Antibody Fv variants against a halobacterial output domain-containing protein from Halopelagius

The target was a halobacterial output domain-containing protein from Halopelagius; the sequence below may be only one domain of it. The binder was an antibody Fv, with a heavy and a light variable domain. Structures and binding outcomes alike were computed from predicted interfaces, and nothing here has been measured.

Target sequence: MNSPNENSNYRPSVAVVEHVAEHLDSDPLALKPLSNAIDPDVLDTFAETGSVAPDSELRFSYLGCDVVVFGDGRVQLSQADDAGDSSDRDE

Starting design, heavy then light: VH: EVQLVESGGGLVQPGGSLRLSCAASGYTISDNYMNWVRQAPGKGLEWVGDITPNTGRANYNQNFKDRFTISRDKSKNTAYLQMNSLRAEDTAVYYCARGGDSNSPYYALDYWGQGTLVTVSS VL: DIQMTQSPSSLSASVGDRVTITCRASESITRGKLKFLNWFQQKPGKAPKLLIYSASYLQSGVPSRFSGSGSGTDFTLTISSLQPEDFATYYCHQSLITPFAFGQGTKVEIK

Backbone model:
Amino acid sequence: MNSPNENSNYRPSVAVVEHVAEHLDSDPLALKPLSNAIDPDVLDTFAETGSVAPDSELRFSYLGCDVVVFGDGRVQLSQADDAGDSSDRDE
Amino acid sequence: EVQLVESGGGLVQPGGSLRLSCAASGYTISDNYMNWVRQAPGKGLEWVGDITPNTGRANYNQNFKDRFTISRDKSKNTAYLQMNSLRAEDTAVYYCARGGDSNSPYYALDYWGQGTLVTVSS
Amino acid sequence: DIQMTQSPSSLSASVGDRVTITCRASESITRGKLKFLNWFQQKPGKAPKLLIYSASYLQSGVPSRFSGSGSGTDFTLTISSLQPEDFATYYCHQSLITPFAFGQGTKVEIK
């Protein structure tokens, strides 16, 4: 069992917006609403202590990012874009 | 015009119970977080807890979790704070304050009621 | 829990003065570009009023003499030219991690 997430009071819905905004180098206050992709309350409820196992995953797409939210509230952006993106390096 | 009106405050004895109401108008209460904040006489502001949009899940400051319950009734567009096992230190003005909606959970408390006074005294 | 400490606890100033109030969080309340720091004004006998959200965004209807700045743990509210109606107590507030918390307040008195 994983250690308790010290961010258990940190809302995953807010964390998703922050991670995606940083990935897109965009203003989080100007992003299209998360609710267009997923109900933010569903995310926060999923990650609420005792709802699911800490390593359970909820996956969805938001603004071209593949998002993973874990049962303990961790948020990751997956690198599962279309065909390899090694061509994105600056030349 | 968003308005929030608290009611239900009054004098209560230690160990007693009291239910506060926060009637909202100008918006649908379940679209936003609703917060309860208290202020003891001459003191600062203390967050009591909130209730989420849509699902109505409550979150509490641990100092109150076992004694206070936050709920809402969407048909009356009203939020509630049920306070049990009241103590002298619970004497305060209690405010309700609107938080962000589902799209903007980082919004601060943009509208406040006038507050309702709870006095816990023998 | 995140503790919020304001400085000073009180101050006296004249109309027209520039006033600065600081707020320190016990840990960072910034996540990327999101800053979970808000400022409120409270006049005696009244409910608090939101002035600034996300550290630096001015709430609608708030005079432009109010401004906010900061990131991480250190934040500042500035009143560029104090007016008689600015006599009030000012609170900072963090909205990142529950329990959300307010600073102890800064009372601004007009000389």
């Amino acid at each position: 069992m994983n250690s308790p997430n010290e961010n258990s009071n940190y809302r995953p819905s807010v964390a998703v917006v922050e991670h995606v905004a940083e990935h897109l180098d965009s203003d989080p206050l100007a992003l299209k609403p998360l609710s267009n992709a997923i109900d933010p309350d569903v995310l926060d409820t999923f990650a609420e202590t005792g709802s699911v196992a800490p390593d359970s995953e909820l996956r969805f797409s938001y603004l071209g990012c593949d998002v993973v939210v874990f049962g303990d509230g961790r948020v990751q952006l997956s690198q599962a874009d279309d065909a390899g993106d090694s061509s994105d390096r600056d030349e | 015009e968003v308005q929030l009106v608290e009611s239900g405050g009054g004098l209560v004895q230690p160990g007693g119970s009291l239910r506060l109401s926060c009637a909202a108008s100008g918006y649908t209460i379940s679209d936003n977080y609703m917060n309860w904040v208290r202020q003891a006489p001459g003191k600062g502001l203390e967050w009591v807890g909130d209730i989420t949009p849509n699902t109505g899940r409550a979150n509490y400051n641990q100092n109150f979790k076992d004694r206070f319950t936050i709920s809402r009734d969407k048909s009356k567009n009203t939020a509630y704070l049920q306070m049990n096992s009241l103590r002298a230190e619970d004497t305060a003005v209690y405010y309700c304050a609107r938080g962000g909606d589902s799209n903007s959970p980082y919004y601060a408390l943009d509208y406040w009621g006038q507050g309702t006074l709870v006095t816990v005294s023998s | 829990d995140i503790q919020m400490t304001q400085s000073p606890s009180s101050l006296s100033a004249s109309v027209g003065d520039r006033v600065t109030i600081t707020c320190r969080a016990s840990e960072s309340i910034t996540r990327g570009k999101l800053k979970f720091l808000n400022w409120f004004q409270q006049k005696p006998g009244k409910a608090p009023k939101l002035l600034i959200y996300s550290a630096s965004y001015l709430q609608s209807g708030v005079p432009s003499r109010f401004s906010g700045s900061g990131s991480g743990t250190d934040f500042t509210l500035t009143i560029s030219s104090l007016q008689p109606e600015d006599f009030a107590t000012y609170y900072c507030h963090q909205s990142l991690i529950t329990p959300f918390a307010f600073g102890q307040g800064t009372k601004v008195e007009i000389k």

Residues are numbered sequentially along each chain, not by an antibody scheme. Binder residues carry the word heavy or light, and the others belong to the target. Each variant was built on the working design, meaning the best-ranked design so far, and replaced it only if predicted to bind better.

The site on the target mixed greasy and acidic patches. V14, V17, P28 and L29 offered nonpolar surface, with P33 and P40 nearby. Around them lay the acids E18, D25, D27, D39, D41, D44 and E48, while N9, Y10 and R11 formed a loop at one edge. In the starting design, heavy CDR-H2 faced D41 and E48, heavy CDR-H3 reached V14, L29, P33 and S35, and the light chain covered the N9 to R11 loop, E18, D25 and P28.

The first variant carried light R31P. R31, in CDR-L1, rested against the ring of Y10. Owing to R31P, the complex was predicted to weaken severely, and the working design stayed as it was. The model could not place P31 dependably, so its contacts can't be read. Proline is smaller and uncharged, and probably could not replace the arginine's long, charged side chain beside an aromatic ring.

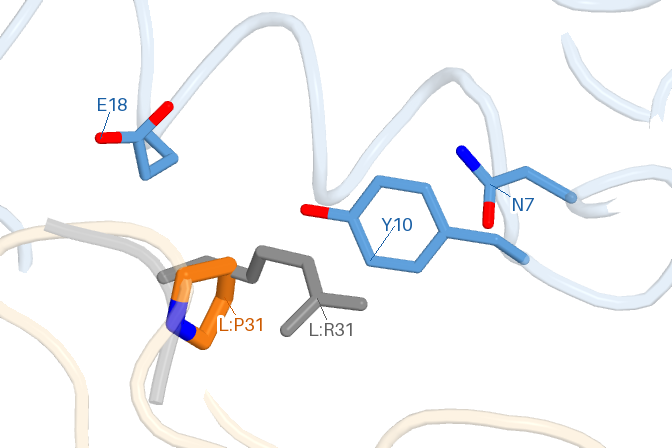
Light R31P laid onto the earlier design's pose, with the old side chain in gray, the new one in orange and target residues N7, Y10 and E18 in blue. These views use one predicted model apiece and draw its polar contacts as dashes; a bond that most other predictions lack is treated as absent in the text.

The next variant carried light Y57N. Y57, in CDR-L2, laid its ring against L29. As far as binding the target goes, Y57N was predicted to be neutral, so it was not carried forward. N57 hardly met L29, and the backbone bonds from heavy T55 to D41 and light G32 to E18 disappeared, while heavy T52 came up against D41. Asparagine is a smaller, more polar partner for leucine, but the tyrosine's contact was apparently not essential.

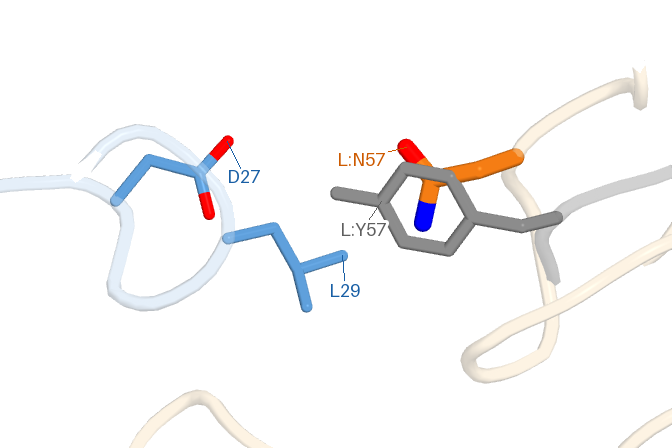
Close-up of light Y57N near target residues D27 and L29.

A triple variant followed: heavy P53H/S102V/P105D. P53, in CDR-H2, only grazed D41. S102 and P105 belonged to CDR-H3, where S102 sat against P40 and P105 touched V14 while its backbone hydrogen-bonded to R11. Relative to the working design, the three substitutions together seemed to disfavor predicted complex formation, and none was kept. No reliable placement emerged for any of the new side chains. An acid at 105 would put charge beside greasy V14, which may have contributed, but the variant cannot separate the three effects.

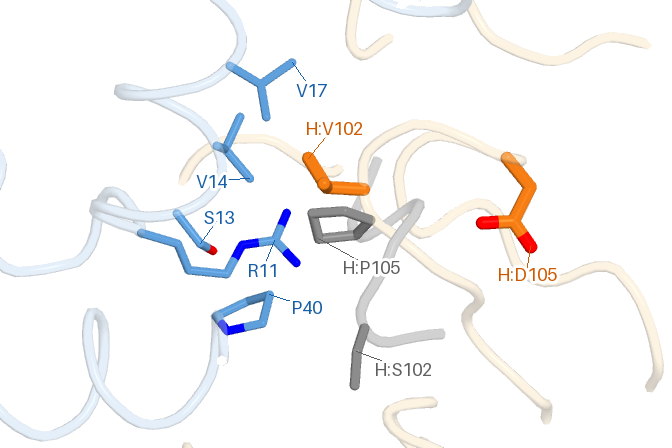
Heavy S102V and P105D laid onto the earlier design's pose, with target residues R11, S13, V14, V17 and P40.

Heavy P105V/L109F was then combined with light Y57N. P105 and Y57 made the contacts already described, to V14 and R11 and to L29, while heavy L109 had no steady contact with the target. On the matter of this triple substitution, predicted binding was unaffected, and the working design did not change. V105 touched both V14 and V17, a sensible match of nonpolar surfaces, but gave up the backbone bond to R11. F109 remained without a steady contact and N57 again hardly reached L29. Elsewhere, heavy Y107 met R11 and light L34 met L29, while heavy S102 left P40 and heavy Y106 left L29.

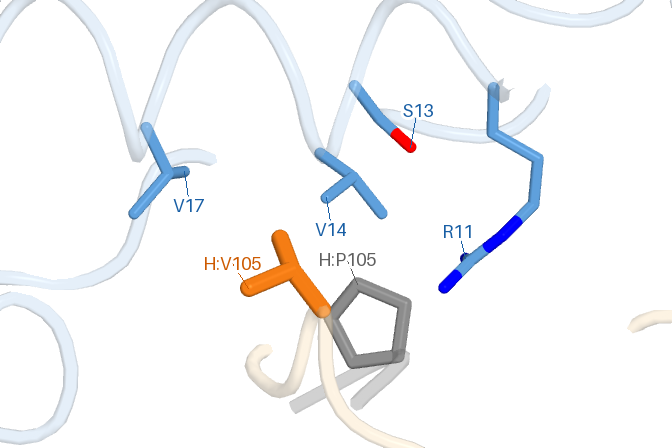
Close-up of heavy P105V near target residues R11, S13, V14 and V17.

Light L34F came next. L34, in CDR-L1, nestled against E18 and P28. Owing to L34F, the complex was predicted to weaken, and leucine was retained. The pose of F34 was too uncertain to describe its contacts. The larger, rigid ring may simply have been too big for the space leucine occupied.

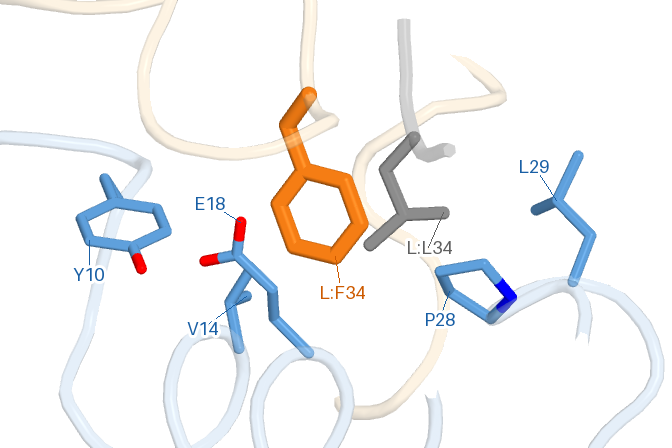
Close-up of light L34F near target residues Y10, V14, E18, P28 and L29.

Light T98L addressed CDR-L3, where T98 hydrogen-bonded to N9 through both its backbone and its side chain. As far as binding the target goes, T98L was predicted to be neutral, and it was not carried forward. L98 kept the backbone bond and touched N9, but its nonpolar side chain could not hydrogen-bond. Light Y57 gained a hydrogen bond to D27, which may have offset that loss.

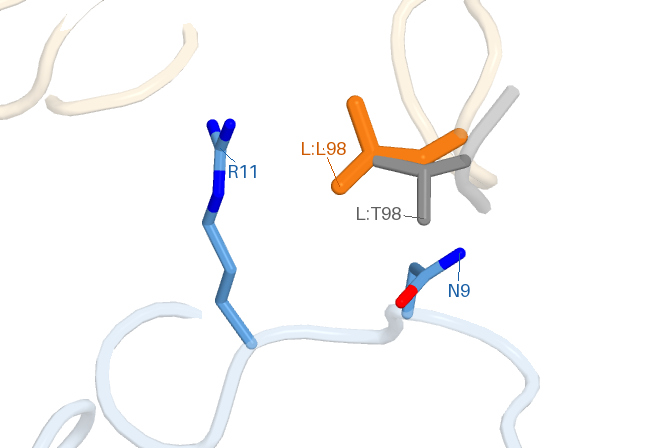
Close-up of light T98L near target residues N9 and R11.

Another triple variant joined heavy N103Q/P105M to light G32Y. Heavy N103 touched P33 and hydrogen-bonded to S35, heavy P105 held V14 and R11 as before, and light G32 bonded to E18 through its backbone. Relative to the working design, this combination seemed to disfavor predicted complex formation strongly, and it was dropped. None of the three new residues could be placed with confidence. All three side chains were larger than those they replaced, so crowding is a fair suspicion, though no single substitution can be blamed.

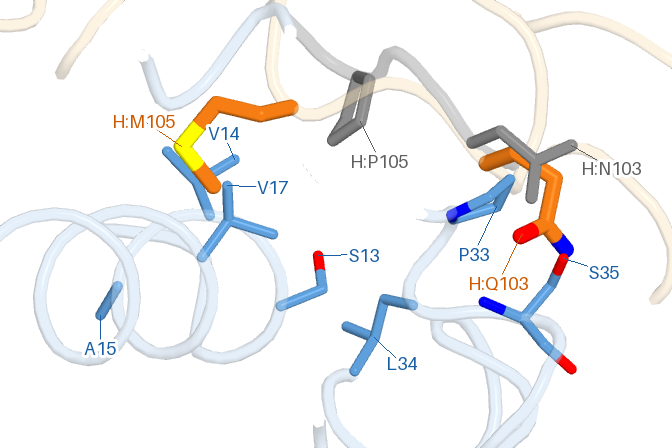
Heavy N103Q and P105M laid onto the earlier design's pose, with target residues S13, V14, A15, V17, P33, L34 and S35.

Light F100R changed a CDR-L3 residue that made only marginal contact with R11. On the matter of F100R, predicted binding suffered badly, and phenylalanine stayed. R100 had no trustworthy placement. A second positive charge close to the target's own arginine would be expected to repel it, a plausible reason for the drop.

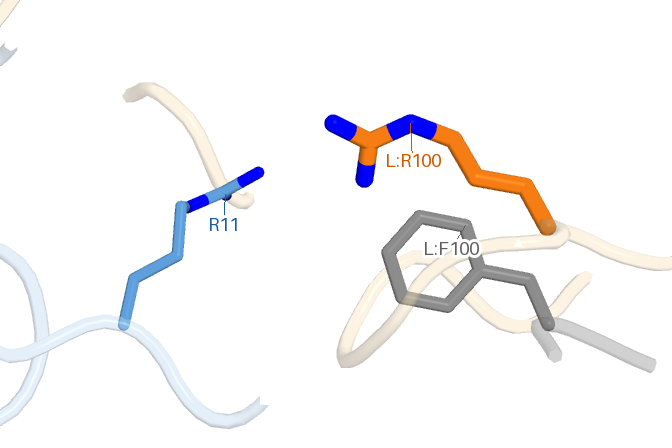
Close-up of light F100R near target residue R11.

Heavy Y106D placed an acid in CDR-H3 where Y106 had rested against L29. Owing to Y106D, the complex was neither strengthened nor weakened in the prediction, and the working design was left alone. D106 hardly met L29, and light G32 lost its backbone bond to E18, but the heavy N103 side chain gained a hydrogen bond to the backbone of S35. That new bond may have compensated for the poorer match between an acid and leucine.

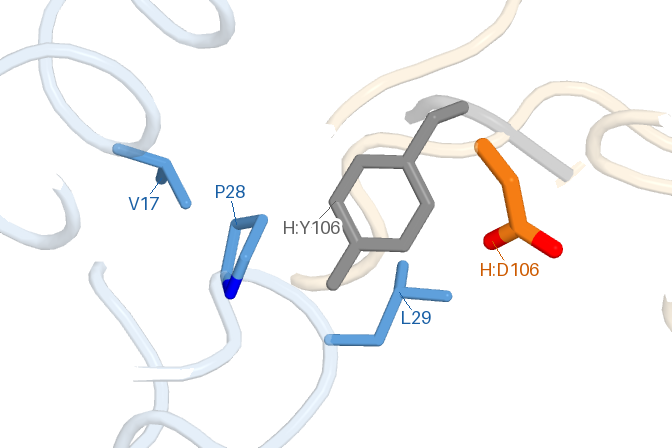
Close-up of heavy Y106D near target residues V17, P28 and L29.

The following variant combined heavy P105G with light R31L/S95Y. P105 touched V14 and bonded to R11 through its backbone, R31 rested against Y10, and the S95 backbone hydrogen-bonded to R11. As far as binding the target goes, the trio was predicted to be highly detrimental, and it was set aside. The model left all three replacements without a dependable pose. R31L removed the positive charge beside Y10, as R31P had, which may be part of the cause, but the other two changes remain tangled with it.

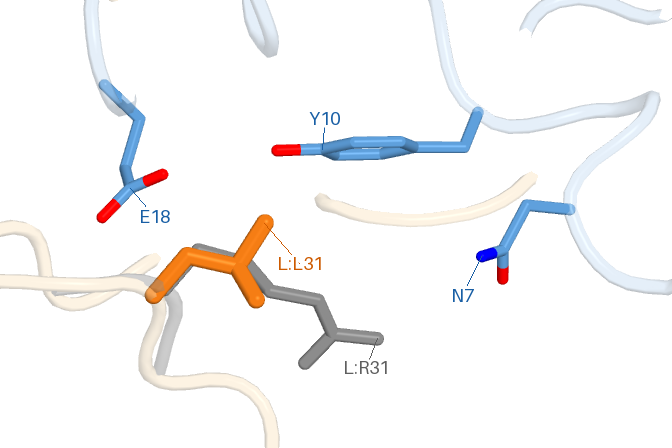
Light R31L laid onto the earlier design's pose, with target residues N7, Y10 and E18.

Light T98Y returned to the residue that held N9 with two hydrogen bonds. Relative to the working design, T98Y seemed to favor complex formation in the prediction, and it became the new working design. Y98 gave up both bonds to N9 and lay against R11 instead. An aromatic ring beside a positively charged arginine is a favorable pairing, which may explain the gain. Heavy P105 also reached V17, while light G32 lost its backbone bond to E18.

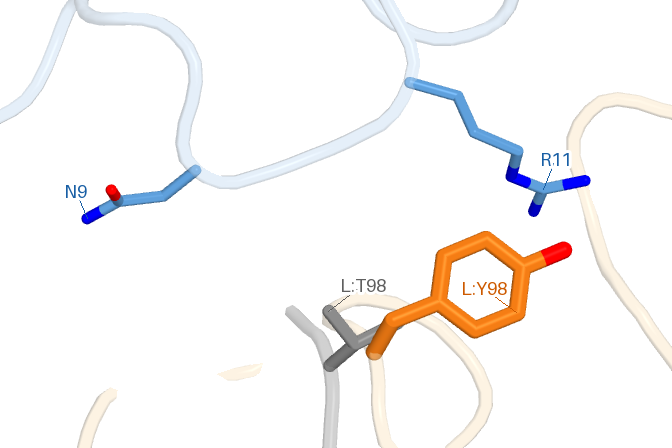
Close-up of light T98Y near target residues N9 and R11.

Heavy N54F was tested with light G32R/F36N. Heavy N54, in CDR-H2, touched and hydrogen-bonded to D39. Light G32 now only brushed E18, and light F36 sat against V14. On the matter of this combination, predicted binding suffered, and light T98Y alone remained in the working design. R32 met E18, H19 and E22, with a salt bridge to E22, yet these added contacts did not rescue the variant. F54 touched D39 and D41 without a hydrogen bond, N36 barely reached R11, and heavy R57 lost its bond to T45. Losing the nonpolar match at V14 may have mattered, but the changes were not separated.

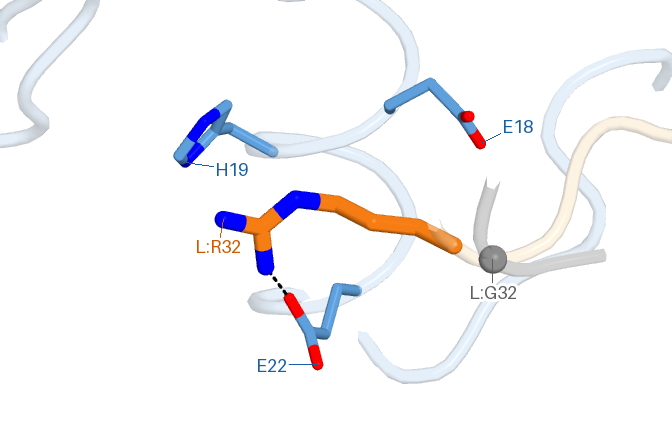
Close-up of light G32R near target residues E18, H19 and E22.

Light F36Y then tested the same CDR-L1 position alone. F36 again started against V14. Owing to F36Y, the complex was predicted to weaken severely, and phenylalanine was kept. Y36 could not be placed reliably. Tyrosine adds a polar hydroxyl to an otherwise similar ring, so this spot beside valine probably tolerated polarity poorly.

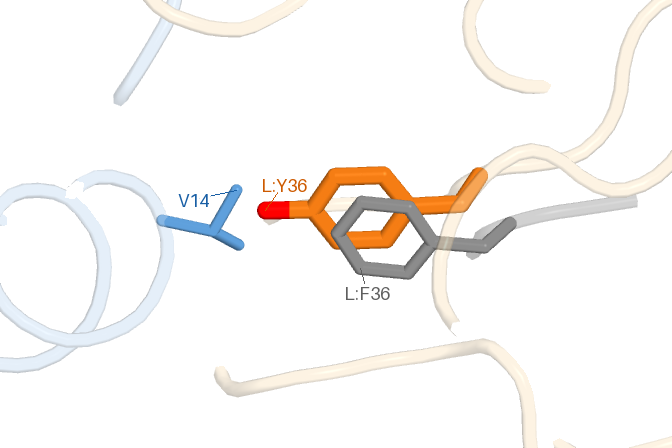
Close-up of light F36Y near target residue V14.

Heavy N54S revisited the residue that held D39. As far as binding the target goes, N54S was predicted to be beneficial, and it joined light T98Y in the working design. S54 hydrogen-bonded to both D39 and D41, and its backbone also bonded to D41. Heavy P53 met D41, and heavy T55 reached V42 and T45. A small polar side chain may suit this acidic stretch better than a bulky one.

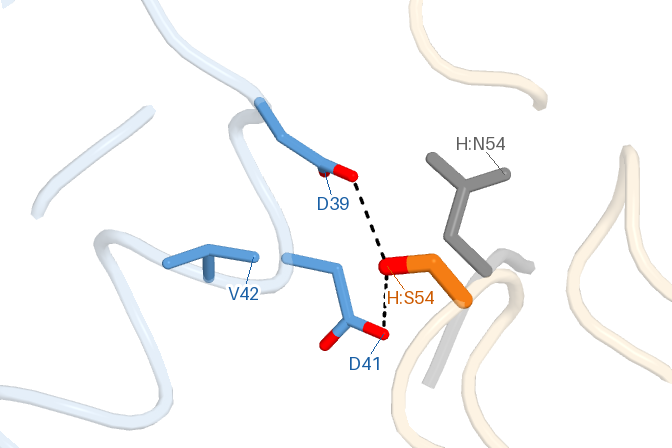
Close-up of heavy N54S near target residues D39, D41 and V42.

Heavy R57S/S104G/Y107R came next. R57 made salt bridges with D41 and E48 and hydrogen-bonded to T45, whereas S104 and Y107 only skimmed L29 and R11. Relative to the working design, the three substitutions seemed to disfavor predicted complex formation strongly, and none was adopted. No new side chain had a settled position. R57S removed the charge that paired with two acids, a likely contributor, although Y107R also brought positive charge toward R11.

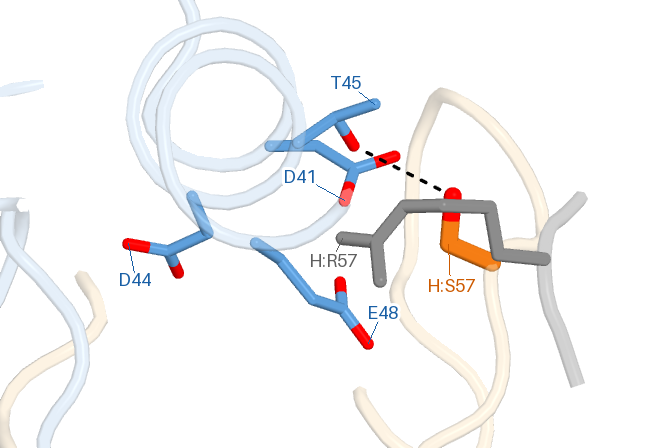
Close-up of heavy R57S near target residues D41, D44, T45 and E48.

The last variant combined heavy S102N/Y106V with light K33R. S102 touched P40 and bonded to S35 through its backbone, Y106 rested against L29, and K33 lay against P28. On the matter of this triple substitution, predicted binding improved, and all three changes were carried forward. N102 kept its earlier contacts and added a hydrogen bond to D39. V106 still met L29, and R33 formed a salt bridge with D25 while touching S26 and P28. Heavy Y33 lost its bond to R11, and the S54 side chain lost its bond to D41. The new charge pair and hydrogen bond may have helped, but the gain belongs to the set.

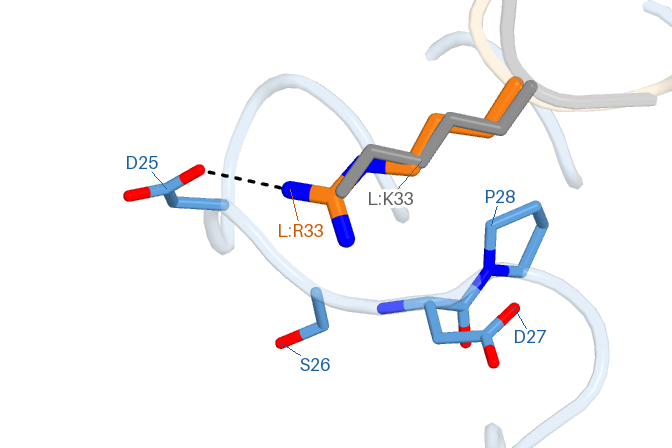
Close-up of light K33R near target residues D25, S26, D27 and P28.

That variant was the overall best, predicted to bind far more strongly than the starting design. It carried heavy N54S/S102N/Y106V and light K33R/T98Y.

Final design, heavy then light: VH: EVQLVESGGGLVQPGGSLRLSCAASGYTISDNYMNWVRQAPGKGLEWVGDITPSTGRANYNQNFKDRFTISRDKSKNTAYLQMNSLRAEDTAVYYCARGGDNNSPVYALDYWGQGTLVTVSS VL: DIQMTQSPSSLSASVGDRVTITCRASESITRGRLKFLNWFQQKPGKAPKLLIYSASYLQSGVPSRFSGSGSGTDFTLTISSLQPEDFATYYCHQSLIYPFAFGQGTKVEIK

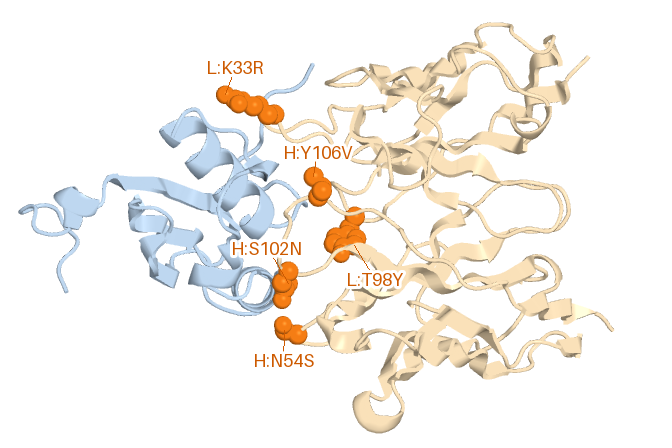
The whole final complex, with the target in pale blue, the binder in pale orange and the side chains that differ from the start as orange spheres.

Taken together, the predictions favored a binder that answered this target's acids with hydrogen bonds and positive charge, and its greasy patches with well-fitted nonpolar side chains. In heavy CDR-H2, a small polar residue at 54 suited D39 and D41, with T52 and T55 alongside. Arginine at 57 was worth keeping for D41 and E48, though its loss was tested only in company. In heavy CDR-H3, N102 and N103 served D39, P33 and S35. Position 105 accepted proline or valine near V14, V17 and L29, whereas aspartate, methionine and glycine appeared only in combinations that did worse. Position 106 was more forgiving.

On the light chain, the clearest requirements were phenylalanine at 36 against V14, leucine at 34 by E18 and P28, and arginine at 31 beside Y10. Arginine at 33 paired well with D25, but its benefit was not isolated. Tyrosine at 98 helped when introduced, although its contact with R11 was no longer prominent in the final model, so the reason is less sure. Position 57 could lose its ring at little predicted cost. The main things to avoid were added positive charge near R11, as at light 100, polar groups against V14, and oversized side chains in filled spaces. Extra contacts alone were no guarantee: light R32 gained several in a variant that was still predicted to bind less well.